# Mutating a nanobody against an Alteromonas Fe-S protein

The target is an Fe-S metabolism associated domain-containing protein from Alteromonas.

Target sequence: MTENNNFPPIANELAKAKGWDEFTRTLMLAGKRLTPLDESLRDEHSAVPGCESPVWLFNKDGHFEGYSPSKIIRGVLAVLLEKANSLAPQERIQFDFEQYLQVCQLDRYLSQSRGNGIKAVIKRLQTDD

Starting nanobody, numbered sequentially along its chain: EVQLVESGGGLVQAGGSLRLFCAASGFTVSDSIMAWLRQAPGKRREWVALILPYGGTSYAKSVKDRFTISRDNAKNTVSLQMNSLKPEDTAIYFCAKVDLAHVDIVSSWGQGTQVTVSS

The predicted pose of the binder on its target:
Amino acid sequence: MTENNNFPPIANELAKAKGWDEFTRTLMLAGKRLTPLDESLRDEHSAVPGCESPVWLFNKDGHFEGYSPSKIIRGVLAVLLEKANSLAPQERIQFDFEQYLQVCQLDRYLSQSRGNGIKAVIKRLQTDD
Amino acid sequence: EVQLVESGGGLVQAGGSLRLFCAASGFTVSDSIMAWLRQAPGKRREWVALILPYGGTSYAKSVKDRFTISRDNAKNTVSLQMNSLKPEDTAIYFCAKVDLAHVDIVSSWGQGTQVTVSS
């Protein structure tokens, strides 16, 4: 079982954080809880360019797995994958993940000089494979 | 039962101001992410402003510095102060309760209030 539909999403935990210290810690803990993509699946196909730290994303029959050695980026992945994996494929393809990150106060990772890596993750989440 | 009722819309000249109100029942607004969205004819619904449980706010670029979202916890209401209105702000404005677990991000919204900005 990959998701508990009655469990509040990581994004809601972030929304209730009081201050930047608690927000950052919550984000990093979410990344720590993310099941890492198996190393055998971390290749050029699963690699996502554009981030300072490596990012891998793999679609296993509609269930996405990913990894990054960056604790912060892994936290952002955890937020994105929780949502993506809760959606049917047609909903995921049409879902506005950039707006979702904005609501989650994570939009800085869209606009940083290396932020195209997160946009590339979003593009893959919106691709029907 | 969650209910959201918007009010305060109307016709206003460009450059004018309007204040929208949202009365909430069935939940406590201070415990929720609350938002204002708008939809112009023939366009997608867009996010205008949001307010977080601890009081943080965020705005669409097109309304930043002109619109202010606020919350009255005693009255369980959310409001949107809209200044320097432009014809492009013409839309139906919706108050929304955000639920990030929901497939549409929004779990509840009201019927909306019309804002029309004429030149």
């Amino acid at each position: 079982m990959t998701e508990n539909n009655n469990f509040p999403p990581i994004a809601n935990e972030l929304a209730k954080a009081k201050g930047w210290d608690e927000f950052t810690r919550t984000l990093m803990l979410a990344g720590k809880r993310l099941t890492p993509l198996d190393e055998s699946l971390r290749d050029e196909h699963s690699a996502v360019p554009g981030c300072e730290s490596p990012v891998w994303l793999f679609n296993k029959d509609g269930h996405f797995e990913g990894y990054s050695p960056s604790k912060i980026i892994r936290g952002v992945l955890a937020v994105l994958l929780e949502k993506a994996n809760s959606l049917a494929p047609q909903e995921r393809i049409q879902f506005d993940f950039e707006q979702y990150l904005q609501v989650c106060q994570l939009d800085r990772y869209l606009s940083q000089s290396r932020g195209n890596g997160i946009k590339a993750v979003i593009k893959r989440l919106q691709t029907d494979d | 039962e969650v209910q959201l009722v918007e009010s305060g819309g109307g016709l206003v000249q460009a450059g004018g101001s309007l204040r929208l109100f949202c009365a909430a029942s069935g939940f406590t607004v201070s415990d929720s992410i609350m938002a204002w969205l708008r939809q112009a004819p023939g366009k997608r619904r867009e996010w205008v402003a949001l307010i977080l449980p601890y009081g943080g706010t965020s705005y669409a670029k097109s309304v930043k510095d002109r619109f202010t979202i606020s919350r009255d916890n005693a009255k369980n209401t959310v409001s949107l102060q809209m200044n320097s209105l432009k014809p492009e702000d013409t839309a139906i404005y919706f108050c929304a309760k955000v639920d990030l677990a929901h497939v549409d991000i929004v779990s509840s919204w009201g019927q909306g209030t019309q804002v029309t900005v004429s030149s």

Every structure and binding effect described here is predicted by computation, not measured.

1. In the binder's CDR3, L100 rests against target A11, Y100 and V103, and both L100 and H102 hydrogen-bond to target K83 through their backbones. What does L100V/H102F do? Result: the pair is predicted to be harmless but brings no gain, so the starting design remains the template, the best design so far. Valine trades target V103 for N12, and both bonds to K83 survive, plausibly because neither uses a binder side chain.

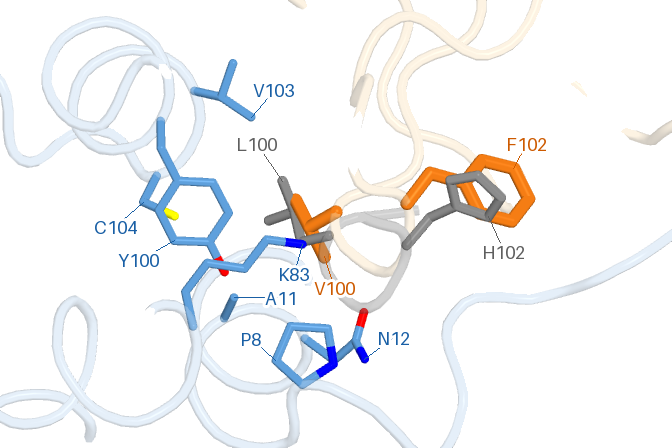
L100V/H102F near target A11, K83 and Y100, with old side chains gray, new ones orange and target residues blue. Dashes in these pictures mark polar contacts in a single prediction; the text follows the consensus of the predictions, so the two can differ.

2. In CDR2, binder L52 lies against target A15 and Q105, while binder G56 has no lasting contact. How does L52S/G56N fare? Result: the modelled interface improves, and this mutant becomes the template. Serine only grazes the leucine's former partners, but asparagine hydrogen-bonds to the backbone of target A17. Small polar side chains may suit the exposed backbone of this target loop, although neither mutation can be credited alone.

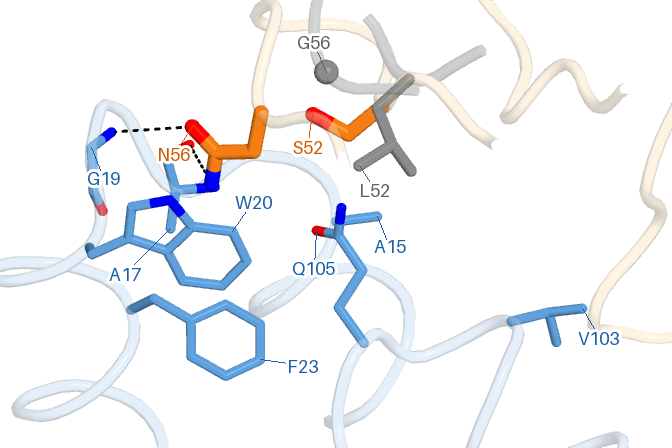
L52S/G56N with target A15, A17, G19, W20 and Q105.

3. Binder L50, also in CDR2, just brushes target Q102, V103 and Q105. What happens with L50Y? Result: the mutation is predicted to be highly damaging and is dropped. Tyrosine presses against all three residues and hydrogen-bonds to target Q105 and the backbones of V103 and Q105, while some CDR3 contacts rearrange. These contacts do not explain the setback, and they show that extra hydrogen bonds need not make a better design.

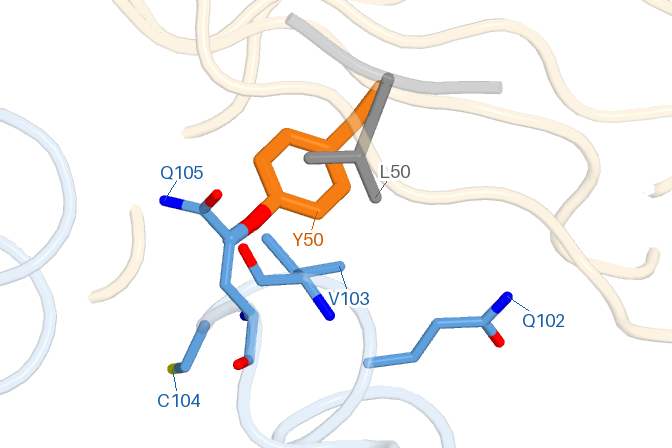
L50Y beside target Q102, V103, C104 and Q105.

4. Binder I105, in CDR3, sits against target F95, Q99, Y100 and V103. What follows from I105S? Result: the change is computed to be strongly unfavorable, and isoleucine stays. Serine touches only target V103. The likely reason is that a short polar side chain cannot cover this largely aromatic, hydrophobic patch.

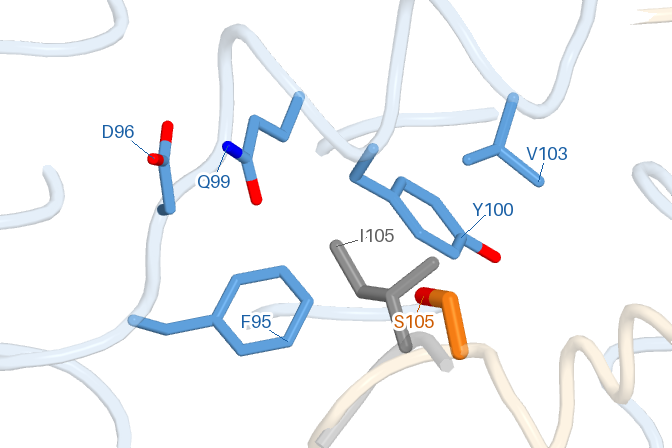
I105S with target F95, Q99, Y100 and V103.

5. Binder L50 lightly touches target Q102, V103 and Q105, while binder A101 in CDR3 meets target F7 and bonds through its backbone to target K83. How does L50F/A101S compare with the template? Result: it is predicted to impair binding and is set aside. Phenylalanine settles against target Q102 and V103, and serine preserves the alanine's contacts. No cause is evident, and either mutation could be responsible.

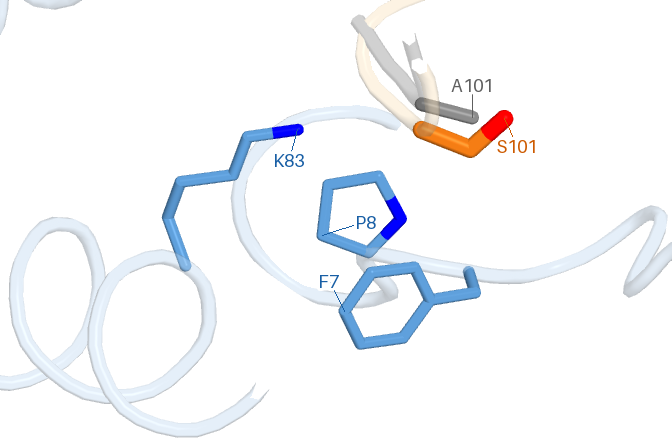
A101S near target F7, P8 and K83.

6. Binder L100 now contacts target P8, A11 and Y100, with its backbone bonded to target K83. What is the effect of L100D? Result: the modelled interface deteriorates sharply, so leucine is retained. The mutant cannot be placed reliably on the target, leaving no new contacts to describe. Burying a charge among these mostly nonpolar side chains is probably costly, since aspartate must shed its surrounding water.

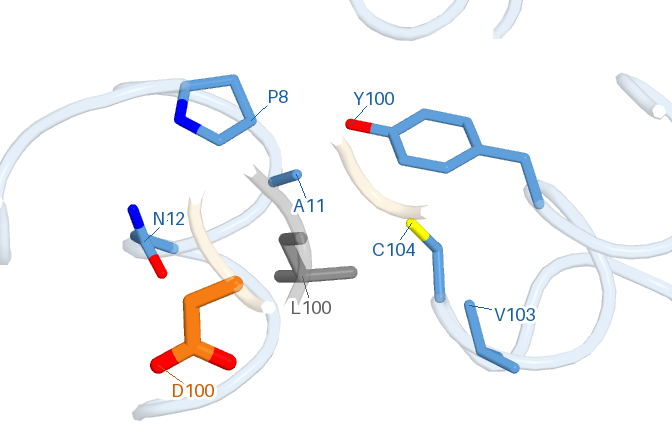
L100D laid onto the template's pose, among target P8, A11, Y100 and V103.

7. Binder I105 touches target F95, Q99, Y100 and V103. What comes of I105L, which moves the side chain's branch one carbon outward? Result: it is predicted to be advantageous and joins the template. Leucine contacts target F95, Y100 and V103, and binder L100 gains target C104, although binder A101 and H102 lose their backbone bonds to target K83. Leucine's shape may let CDR3 sit more comfortably on the hydrophobic surface.

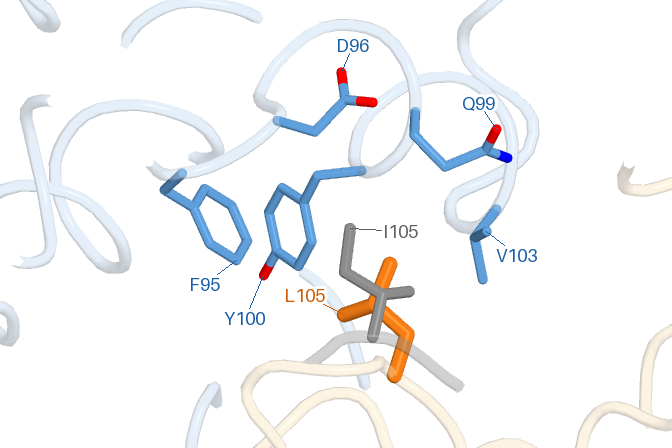
I105L beside target F95, Q99, Y100 and V103.

8. With binder L105 lying on target F95, Y100 and V103, how does L105V do? Result: it is predicted to be very harmful, and the template keeps leucine. Valine holds target F95 and Y100 but loses V103, and binder L100 slips off target P8. Hydrophobicity alone seems insufficient here, as the side chain apparently needs reach too.

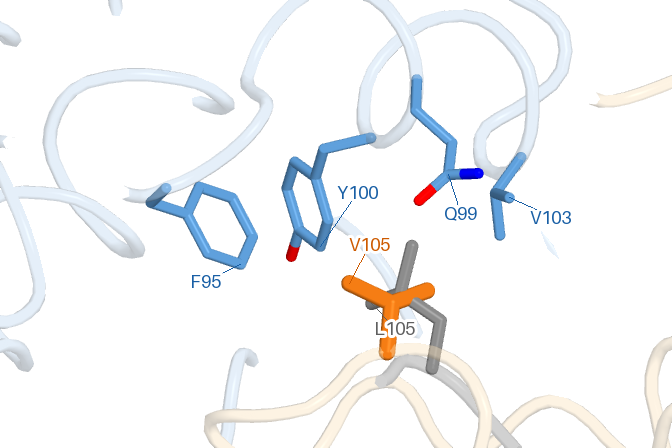
L105V with target F95, Q99, Y100 and V103.

9. Binder L100 nestles among target P8, A11, Y100, V103 and C104, still bonded to K83. What does L100Y bring? Result: it is predicted to impair binding severely and is discarded. The new tyrosine exchanges target P8 for N12, keeps the other partners and adds a hydrogen bond to the backbone of target V103. A long, rigid ring may fit this site poorly despite the added bond.

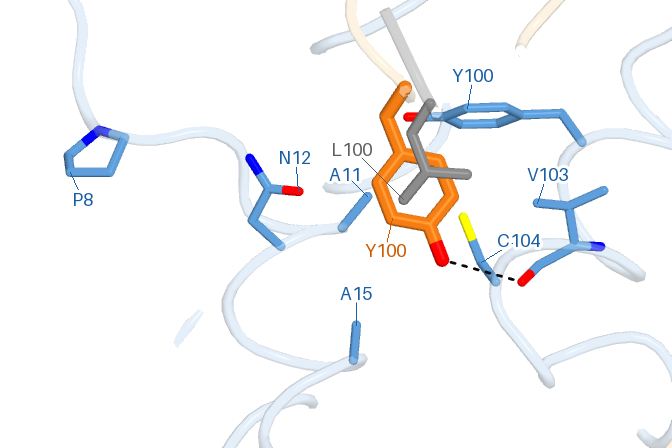
Binder mutation L100Y among target P8, A11, N12, Y100 and V103.

10. Starting from the same leucine and the same contacts, what about its isomer, in L100I? Result: the mutation is computed to be unfavorable, so L100 stays. Isoleucine touches target P8, A11 and N12 and keeps the backbone bond to K83, but loses target Y100, V103 and C104. Branching next to the backbone may direct its bulk away from that helix. Valine branches there too and is tolerated in mutant 1, though it is smaller and sits in a different background.

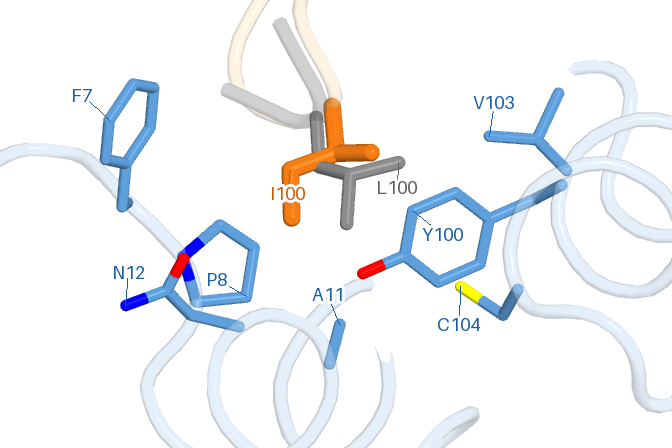
L100I with target P8, A11, N12, Y100 and C104.

11. Binder Y54, in CDR2, leans on target K16 and K18. What happens when Y54G removes its side chain? Result: this is predicted to improve binding, and the mutant becomes the template. Glycine forms a backbone-to-backbone hydrogen bond with target A15. Binder S52 now also touches A15 and bonds to its backbone, while binder framework residue W47 gains a hydrogen bond to target Q99. Glycine's small size and flexibility probably let CDR2 draw closer to the target.

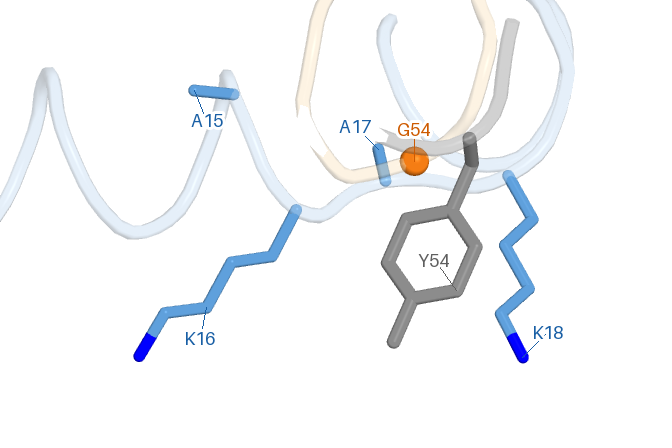
Y54G next to target A15, K16, A17 and K18.

12. In this template, binder L105 meets target F95, Q99, Y100 and V103. Where does L105M lead? Result: it is predicted to be tolerated, with no advantage, and is not adopted. Methionine keeps all these partners except F95, and binder W47 loses its bond to target Q99. A long, flexible nonpolar chain seems to cover enough of the patch to stand in for leucine.

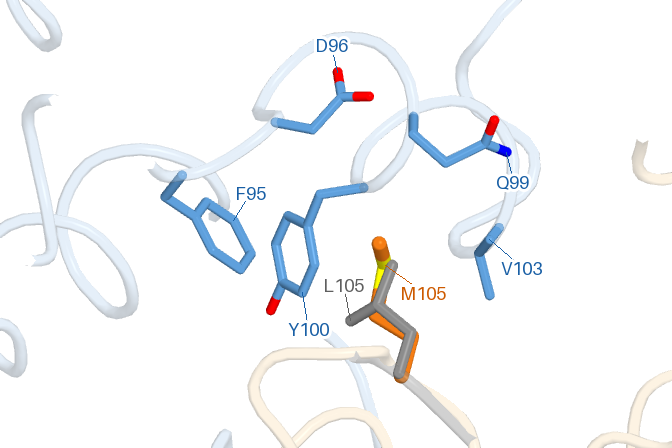
L105M near target F95, Q99, Y100 and V103.

13. Binder V98, in CDR3, makes only glancing contact with target V103. How does V98I fare? Result: the modelled interface holds about level, and valine stays. Isoleucine sits more firmly on target V103, but binder L105 loses that same partner, binder L100 loses target C104, and binder W47 loses its bond to target Q99. The local gain may simply be offset nearby.

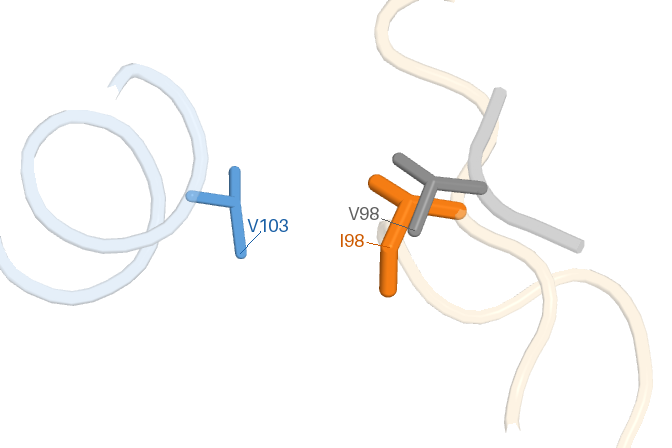
V98I beside target V103.

14. Binder A101 touches target F7, in a loop near the target's N-terminus. What does A101V do? Result: it is computed to be neutral, leaving the template unchanged. Valine also touches only F7, while the binder's contact with target C104 and its hydrogen bond to target Q99 lapse. The extra methyl groups appear to find no new partner.

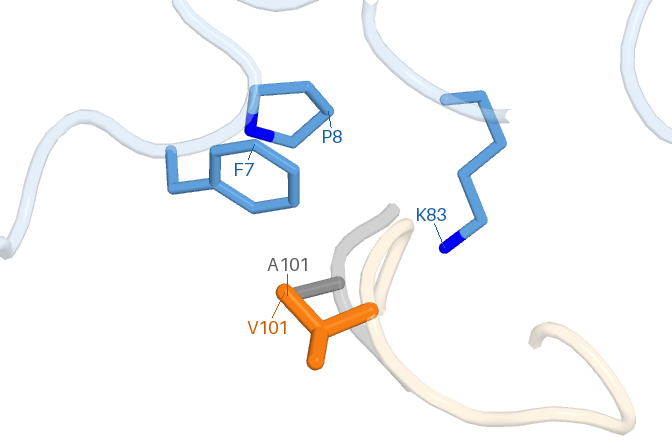
A101V with target F7, P8 and K83.

15. What if A101I replaces the same alanine, against target F7, with a still larger side chain? Result: the mutation is predicted to be harmless but no better, so alanine remains. Isoleucine again contacts F7 alone, and binder L100 loses target C104. This position seems to have room for nonpolar bulk without rewarding it.

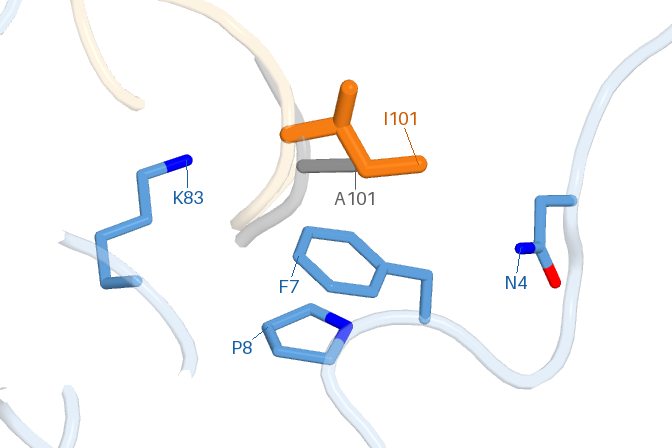
A101I near target N4, F7, P8 and K83.

16. Binder L50 now rests on target V103. How does L50W compare? Result: it is predicted to be tolerated without benefit and is not carried forward. Tryptophan lies against target Q102 and V103 and hydrogen-bonds to their backbones, while binder W47 loses its bond to target Q99, perhaps an even trade. Size alone is thus an unlikely explanation for the outcome of L50Y, although the template has changed since then.

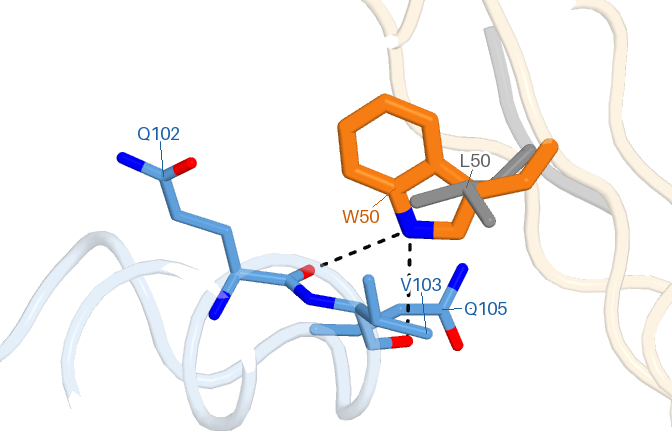
L50W beside target Q102, V103 and Q105.

17. Binder G54 shares a backbone hydrogen bond with target A15, close to target K16 and K18. What is the effect of G54E? Result: the modelled interface deteriorates greatly, and glycine is kept. Glutamate touches target K18 but forms no salt bridge. The binder loses its bonds to target A15 from positions 52 and 54 and its bond to target Q99, though binder N56 gains one to target Q105. Like tyrosine, glutamate probably prevents the close approach that glycine allows.

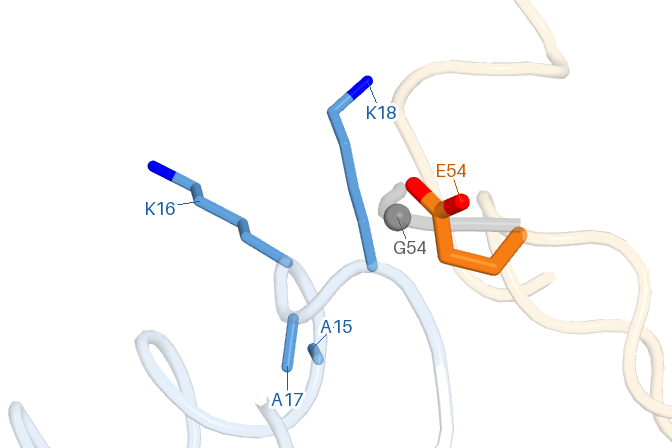
G54E with target A15, K16, A17 and K18.

The best design overall is mutant 11, which carries L52S/Y54G/G56N/I105L. It is computed to be far more favorable than the starting nanobody, and its interface is predicted with confidence.

Final sequence: EVQLVESGGGLVQAGGSLRLFCAASGFTVSDSIMAWLRQAPGKRREWVALISPGGNTSYAKSVKDRFTISRDNAKNTVSLQMNSLKPEDTAIYFCAKVDLAHVDLVSSWGQGTQVTVSS

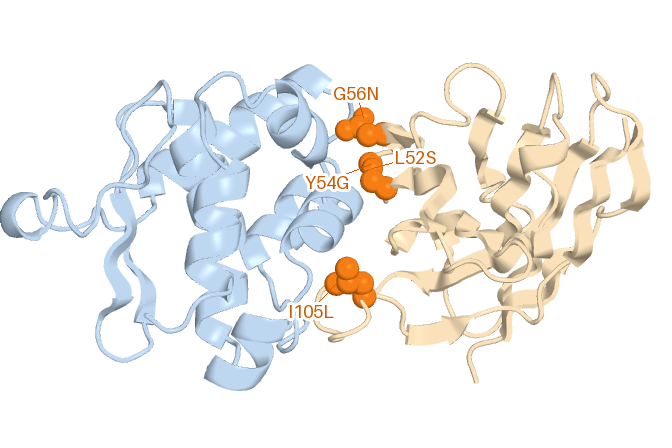
The whole final complex, with the target pale blue, the binder pale orange and the side chains that differ from the start as orange spheres.

For this target, the predictions favor well-shaped hydrophobic side chains in the binder's CDR3. Leucine at binder position 100 spans target P8, A11, Y100 and C104 while its backbone bonds to target K83. Leucine at binder position 105 covers target F95, Q99, Y100 and V103, with methionine an acceptable substitute. Alanine at binder position 101 is enough to meet target F7.

In CDR2, the predictions favor small or polar residues that can reach the target's backbone. Binder G54 and S52 bond to target A15, and binder N56, tested only together with S52, bonds to target A17 and G19. Around them, binder I33 and P53 touch target A15, binder W47 and L50 rest on target V103, and binder S58 bonds to target Q105.

The models argue against aspartate, tyrosine or isoleucine at binder position 100, short side chains at 105, tyrosine or glutamate at 54, tyrosine at 50, and the pair L50F/A101S. They favor keeping the two CDR3 leucines and leaving CDR2 room to lie close against the target.